Q: What is the target, and where does the binder sit?

A: It is an HTH cro/C1-type domain-containing protein from Gemella, possibly just one domain of it. The binder, a nanobody, sits on a largely helical patch of hydrophobic side chains bordered by polar ones. The structures and outcomes here are all predictions, with no binding measurements behind them.

Q: The target sequence is MAPRNKHAKLQKRITDVCKANINFAILMGMSNVTLVKKLKDDGIWTTEEINKACKILQIPISEIPSYFF

The starting nanobody is QVQLQQSGGGLVQAGGSLRLSCAASGRTSSIYSVGWFRQAPGKEREFVGGIHLKLNIPTYADSVRGRFTISRDDAKATVYLQMNSLKPEDTAVYYCATLFGKPMVFEAEEYDIWGQGTQVTVSS

Numbering each chain sequentially, without an antibody scheme, what touches what?

A: The binder's CDR2 residues His52, Leu55 and Ile57 surround target Leu27. In CDR3, Pro103 meets target Gly29, and Phe106 lies against target Lys55 and Ile56. Framework Arg65 hydrogen-bonds to target Gln58.

Q: What does Leu55Val + Thr59Ser do in CDR2? Leu55 rests on target Asn23, Ile26 and Leu27, while Thr59 grazes target Lys55 and Ile56.

A: The modelled interface improves greatly, making this variant the current lead. Val55 keeps the same partners, Ser59 hydrogen-bonds to the backbone of target Lys55, and binder Met104 gains a backbone-to-backbone hydrogen bond with target Leu27. Smaller side chains may allow a closer approach, though neither swap is isolated.

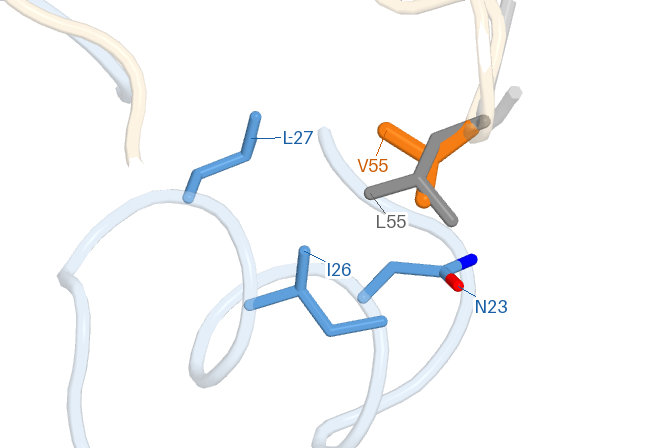
Leu55Val beside target Asn23, Ile26 and Leu27, with the old side chain gray, the new one orange and target residues blue. The close-ups each come from a single predicted structure, whose polar contacts are dashed; some don't hold up in repeat predictions, and the text doesn't count them.

Q: And His52Val + Ile57Tyr? Both original residues touch target Leu27, and Ile57 also reaches Cys18.

A: The modelled interface deteriorates sharply, leaving no reliable placement. Losing the histidine ring, crowding by tyrosine, or both could be responsible.

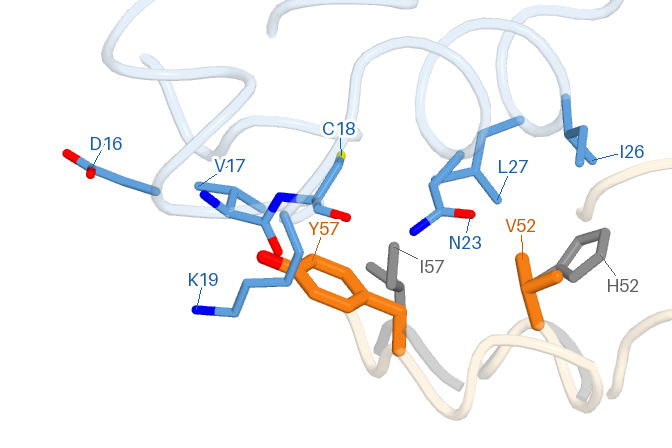
His52Val + Ile57Tyr, overlaid on the earlier pose, near target Cys18 and Leu27.

Q: What about Ile57Tyr + Lys102Leu? Besides Ile57's hydrophobic contacts, this involves CDR3's Lys102, which brushes target Ile26.

A: Again there is a large deterioration, and the binding position is uncertain. The shared tyrosine is a suspect, but the other swap may contribute.

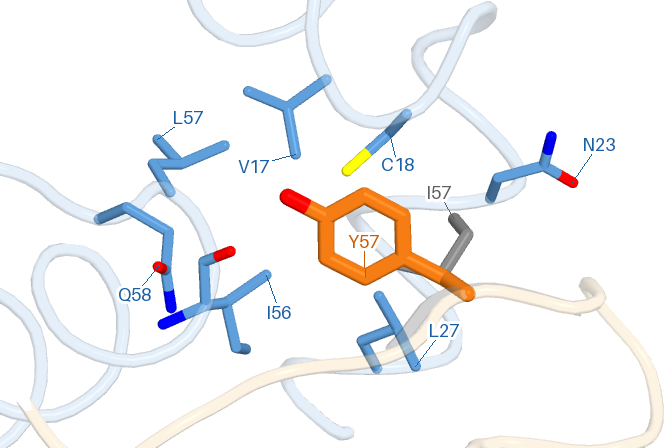
Ile57Tyr, overlaid on the earlier pose, near target Cys18, Leu27 and Ile56.

Q: How does Ile57Tyr + Met104Trp fare? In CDR3, Met104 lies against target Leu27, and its backbone hydrogen-bonds to Leu27 and Lys52.

A: It makes the modelled interface deteriorate severely. Trp104 keeps those contacts, while Tyr57 trades target Cys18 for Val17 and Ile56, hydrogen-bonding to the latter's backbone. The contacts alone don't explain the loss, though the added bulk may fit poorly.

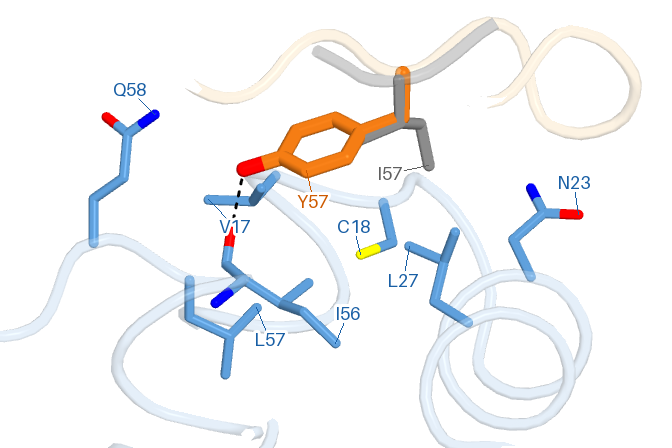
Ile57Tyr among target Val17, Cys18, Leu27 and Ile56.

Q: What happens with Pro103Ala + Val105Gln in CDR3? Pro103 sits against target Gly29, and Val105 skims Lys52.

A: The modelled interface clearly improves, and this becomes the current lead. Ala103 lightly touches target Ile26 through Gly29 and Lys52, while Gln105 still skims Lys52. Removing proline may relax the loop, or glutamine may suit an exposed position.

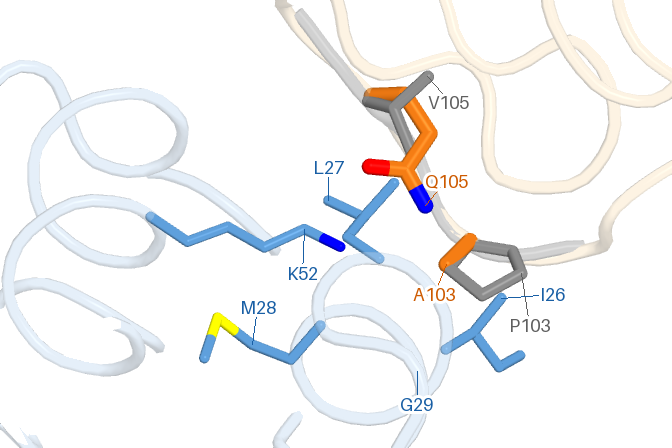
Pro103Ala + Val105Gln beside target Ile26 through Gly29 and Lys52.

Q: Suppose those lightly touching residues change again, with Ala103Tyr + Gln105Arg?

A: A steep deterioration follows, with no dependable pose. Tyrosine may be too large for the space, and arginine may be repelled by target Lys52.

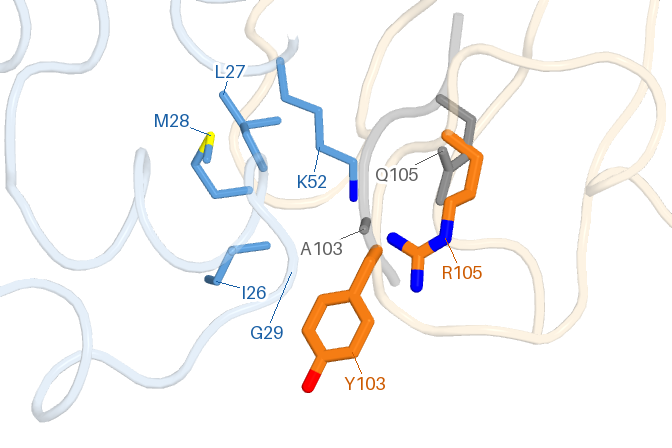
Ala103Tyr + Gln105Arg near target Leu27, Gly29 and Lys52.

Q: What of Lys102Arg, at the residue that brushes target Ile26?

A: The modelled interface holds steady, so the current lead stays. Arginine makes the same faint contact and keeps the charge, which probably makes the two interchangeable.

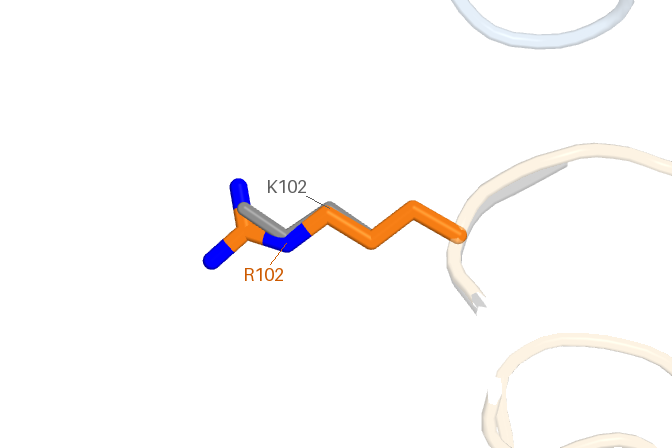
Lys102Arg, with no target residue close enough to draw.

Q: And Gly101Ser? This CDR3 glycine has no lasting contact with the target.

A: This plainly improves the modelled interface and gives the new current lead. Serine has no lasting contact either, and binder Ser59 loses its hydrogen bond to target Lys55. Contacts don't explain the gain, but serine, being less flexible than glycine, may steady the loop.

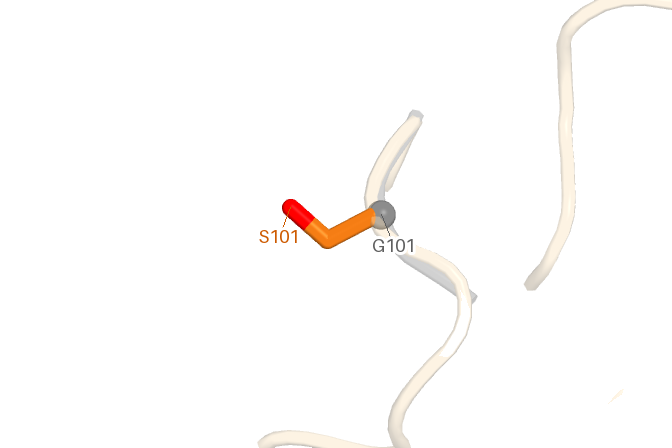
Gly101Ser, with no target residue close enough to draw.

Q: With Ser101 in place, what does Lys102Arg do? Lys102 still only brushes target Ile26.

A: It leaves the modelled interface about level and is not kept. Arg102 rests more fully against Ile26, but that contact apparently adds little.

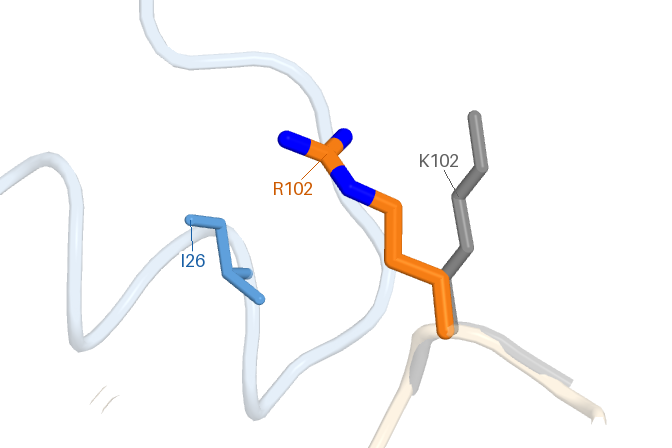
Lys102Arg beside target Ile26.

Q: How about Glu110Asp, at a CDR3 position with no consistent target contact?

A: There is no appreciable change. Aspartate also stays clear of the target, so shortening this acidic side chain probably matters little.

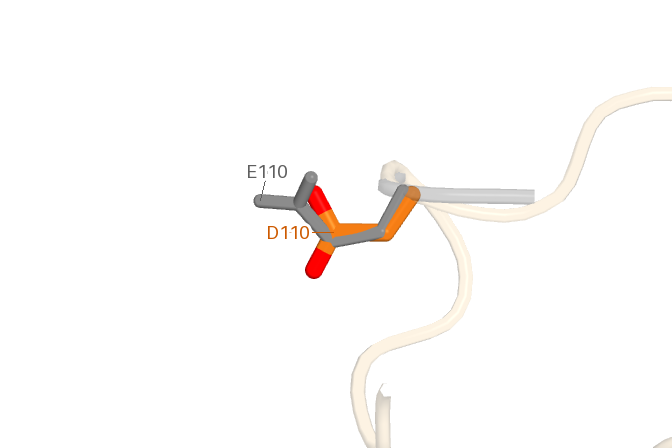
Glu110Asp, with no target residue close enough to draw.

Q: What comes of Phe106Trp? Phe106 now lies against target Lys52, Lys55 and Ile56.

A: The modelled interface deteriorates heavily. Tryptophan keeps those partners, but binder Glu107 loses its salt bridge to target Lys55. The larger ring may disturb the neighbouring charged pair.

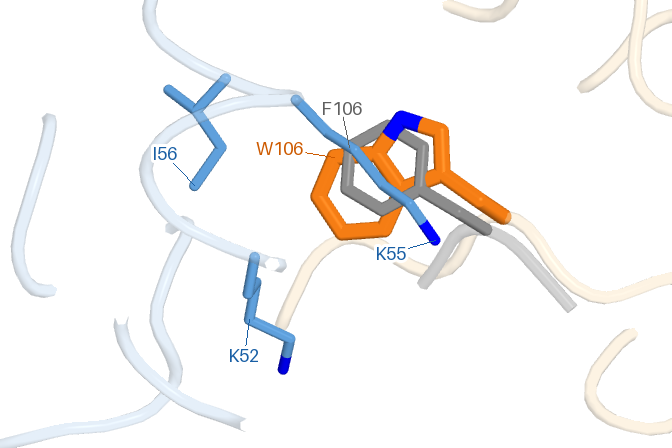
Phe106Trp against target Lys52, Lys55 and Ile56.

Q: And Phe106Asp, facing those same lysines and isoleucine?

A: The deterioration is drastic, and the binder has no trustworthy placement. Although aspartate could pair with lysine, this spot seems to need a nonpolar surface against Ile56 and the lysines' hydrocarbon stems.

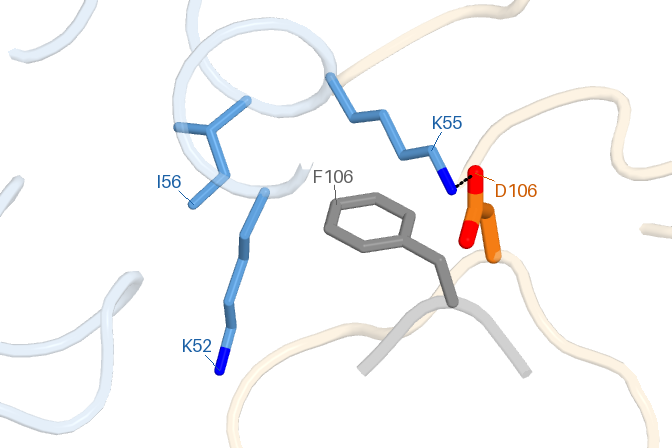
Phe106Asp near target Lys52, Lys55 and Ile56.

Q: What about His52Ile + Val55Phe? His52 touches target Leu27, and Val55 touches Asn23, Ile26 and Leu27.

A: With these, the modelled interface deteriorates greatly and the pose is unresolved. Both new residues are hydrophobic, so shape, or the loss of histidine's polarity, may be the problem.

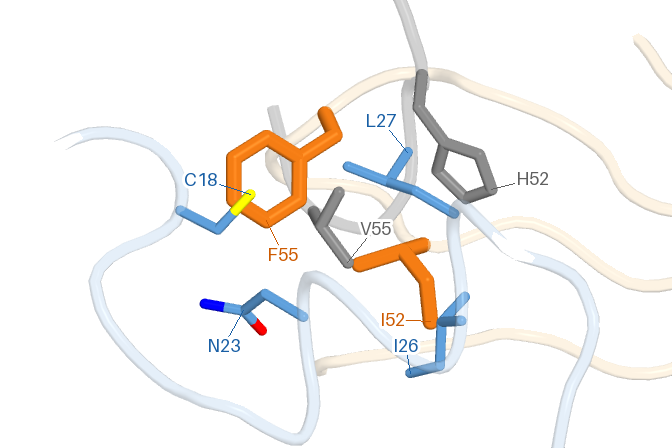
His52Ile + Val55Phe near target Asn23, Ile26 and Leu27.

Q: What if Lys102Arg + Glu110Asp come together, one grazing target Ile26 and the other away from the target?

A: The modelled interface is essentially unchanged, and the current lead stands. Arg102 leans on Ile26 while Asp110 stays clear. These charge-preserving swaps seem as neutral together as apart.

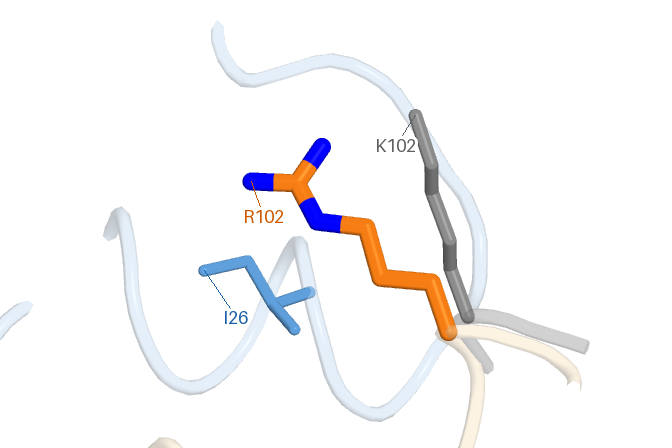
Lys102Arg beside target Ile26.

Q: How does His52Ile + Ile57Tyr turn out, where both original residues meet target Leu27 and Ile57 also meets Cys18?

A: It brings a major deterioration, with no settled pose. Each swap appears in other poor variants, but never alone, so their effects can't be separated.

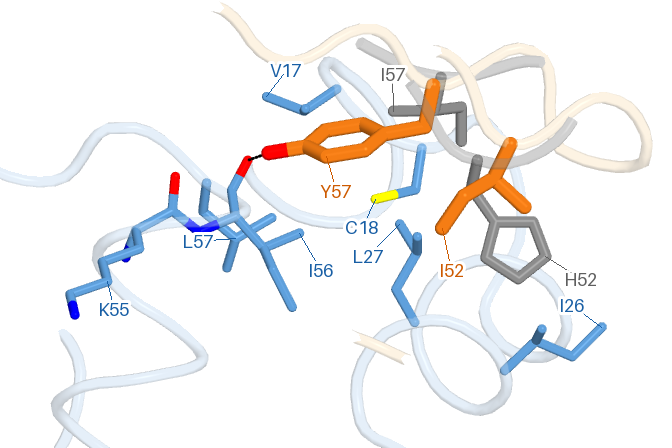
His52Ile + Ile57Tyr near target Cys18, Leu27 and Ile56.

Q: And His52Phe + Lys102Ala, replacing the contact with target Leu27 and the light touch on Ile26?

A: The modelled interface deteriorates badly. The binder adopts a different pose, with Phe52 against target Leu27 and Ile56, and Ala102 against target Lys52. A ring alone may not substitute for histidine, although trimming Lys102 could also matter.

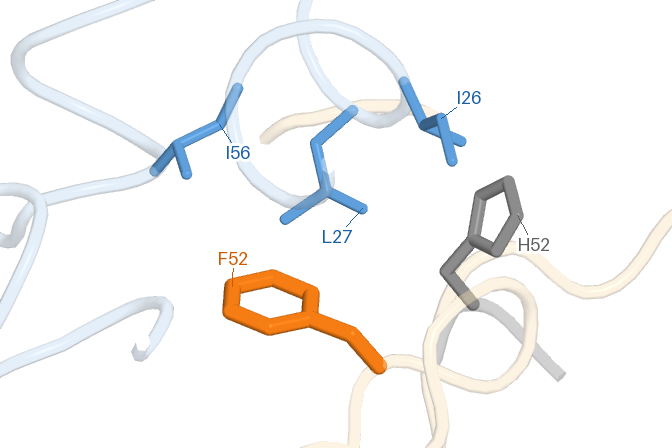
His52Phe beside target Ile26, Leu27 and Ile56.

Q: What does Ile57Val + Gln105Phe do? Ile57 touches target Cys18 and Leu27, and Gln105 skims Lys52.

A: The modelled interface stays much the same, so neither swap is kept. Val57 adds target Val17 to its partners, and Phe105 still only skims Lys52. Binder Ser59 gains hydrogen bonds to the target's Lys55 backbone and Gln58, while binder Val55 loses target Ile26. These changes may offset one another.

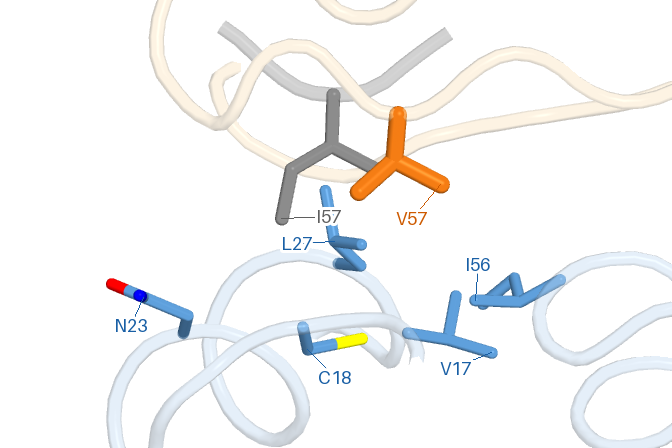
Ile57Val among target Val17, Cys18 and Leu27.

Q: What about Ile57Met + Phe106Trp? Ile57 covers target Cys18 and Leu27, while Phe106 covers Lys52, Lys55 and Ile56.

A: Here the modelled interface deteriorates sharply. Met57 additionally reaches target Val17 and Ile56, and Trp106 keeps its predecessor's partners, but binder Arg65 loses its hydrogen bond to target Gln58. Phe106Trp causes a large loss by itself, so methionine is not necessarily at fault.

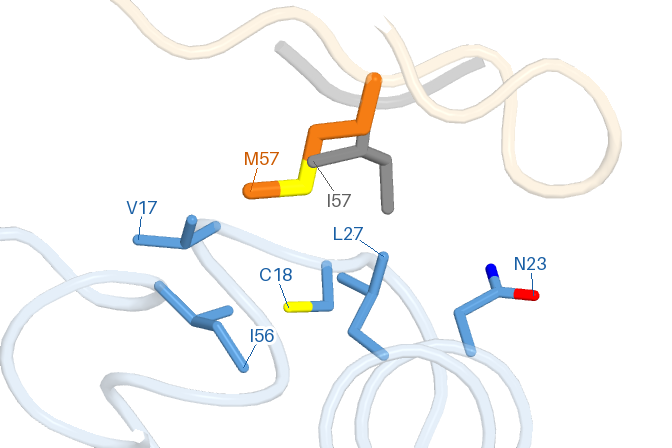
Ile57Met among target Val17, Cys18, Leu27 and Ile56.

Q: Which design comes out best overall?

A: The one carrying Leu55Val + Thr59Ser + Gly101Ser + Pro103Ala + Val105Gln. Its modelled interface is confidently predicted and greatly improved over the start.

Its sequence is QVQLQQSGGGLVQAGGSLRLSCAASGRTSSIYSVGWFRQAPGKEREFVGGIHLKVNIPSYADSVRGRFTISRDDAKATVYLQMNSLKPEDTAVYYCATLFSKAMQFEAEEYDIWGQGTQVTVSS

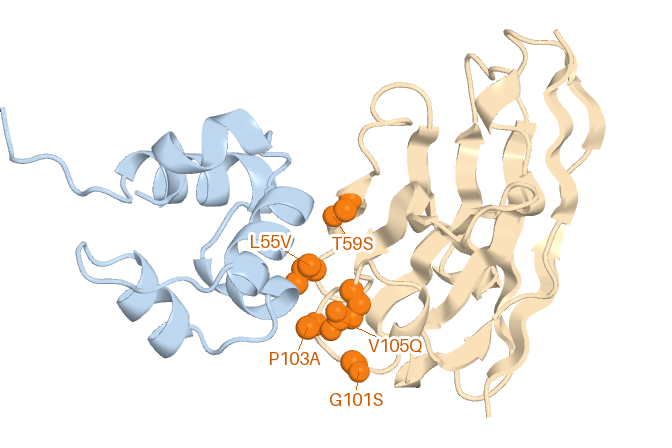
The final complex, with the target pale blue, the binder pale orange and side chains that differ from the start as orange spheres.

Q: What does this target want from a binder?

A: The predictions favor a compact fit around target Leu27, made by binder His52, small branched hydrophobic residues at 55 and 57, and Met104, whose backbone hydrogen-bonds to target Leu27 and Lys52. They favor phenylalanine at 106 against target Lys52, Lys55 and Ile56. At the edge, binder Glu107 pairs with target Lys55, and binder Arg65 with target Gln58.

Serine at binder position 101 helps in the model without steady contact, and small residues at 59 and 103 appear in improving pairs. Position 102 accepts lysine or arginine, 110 accepts either acid, and 105 seems to tolerate glutamine or phenylalanine.

The clearest swaps to avoid are tryptophan and aspartate at 106. Replacing His52, or placing large aromatics at 55, 57, 103 or 104, also accompanies large predicted losses, though only in paired swaps.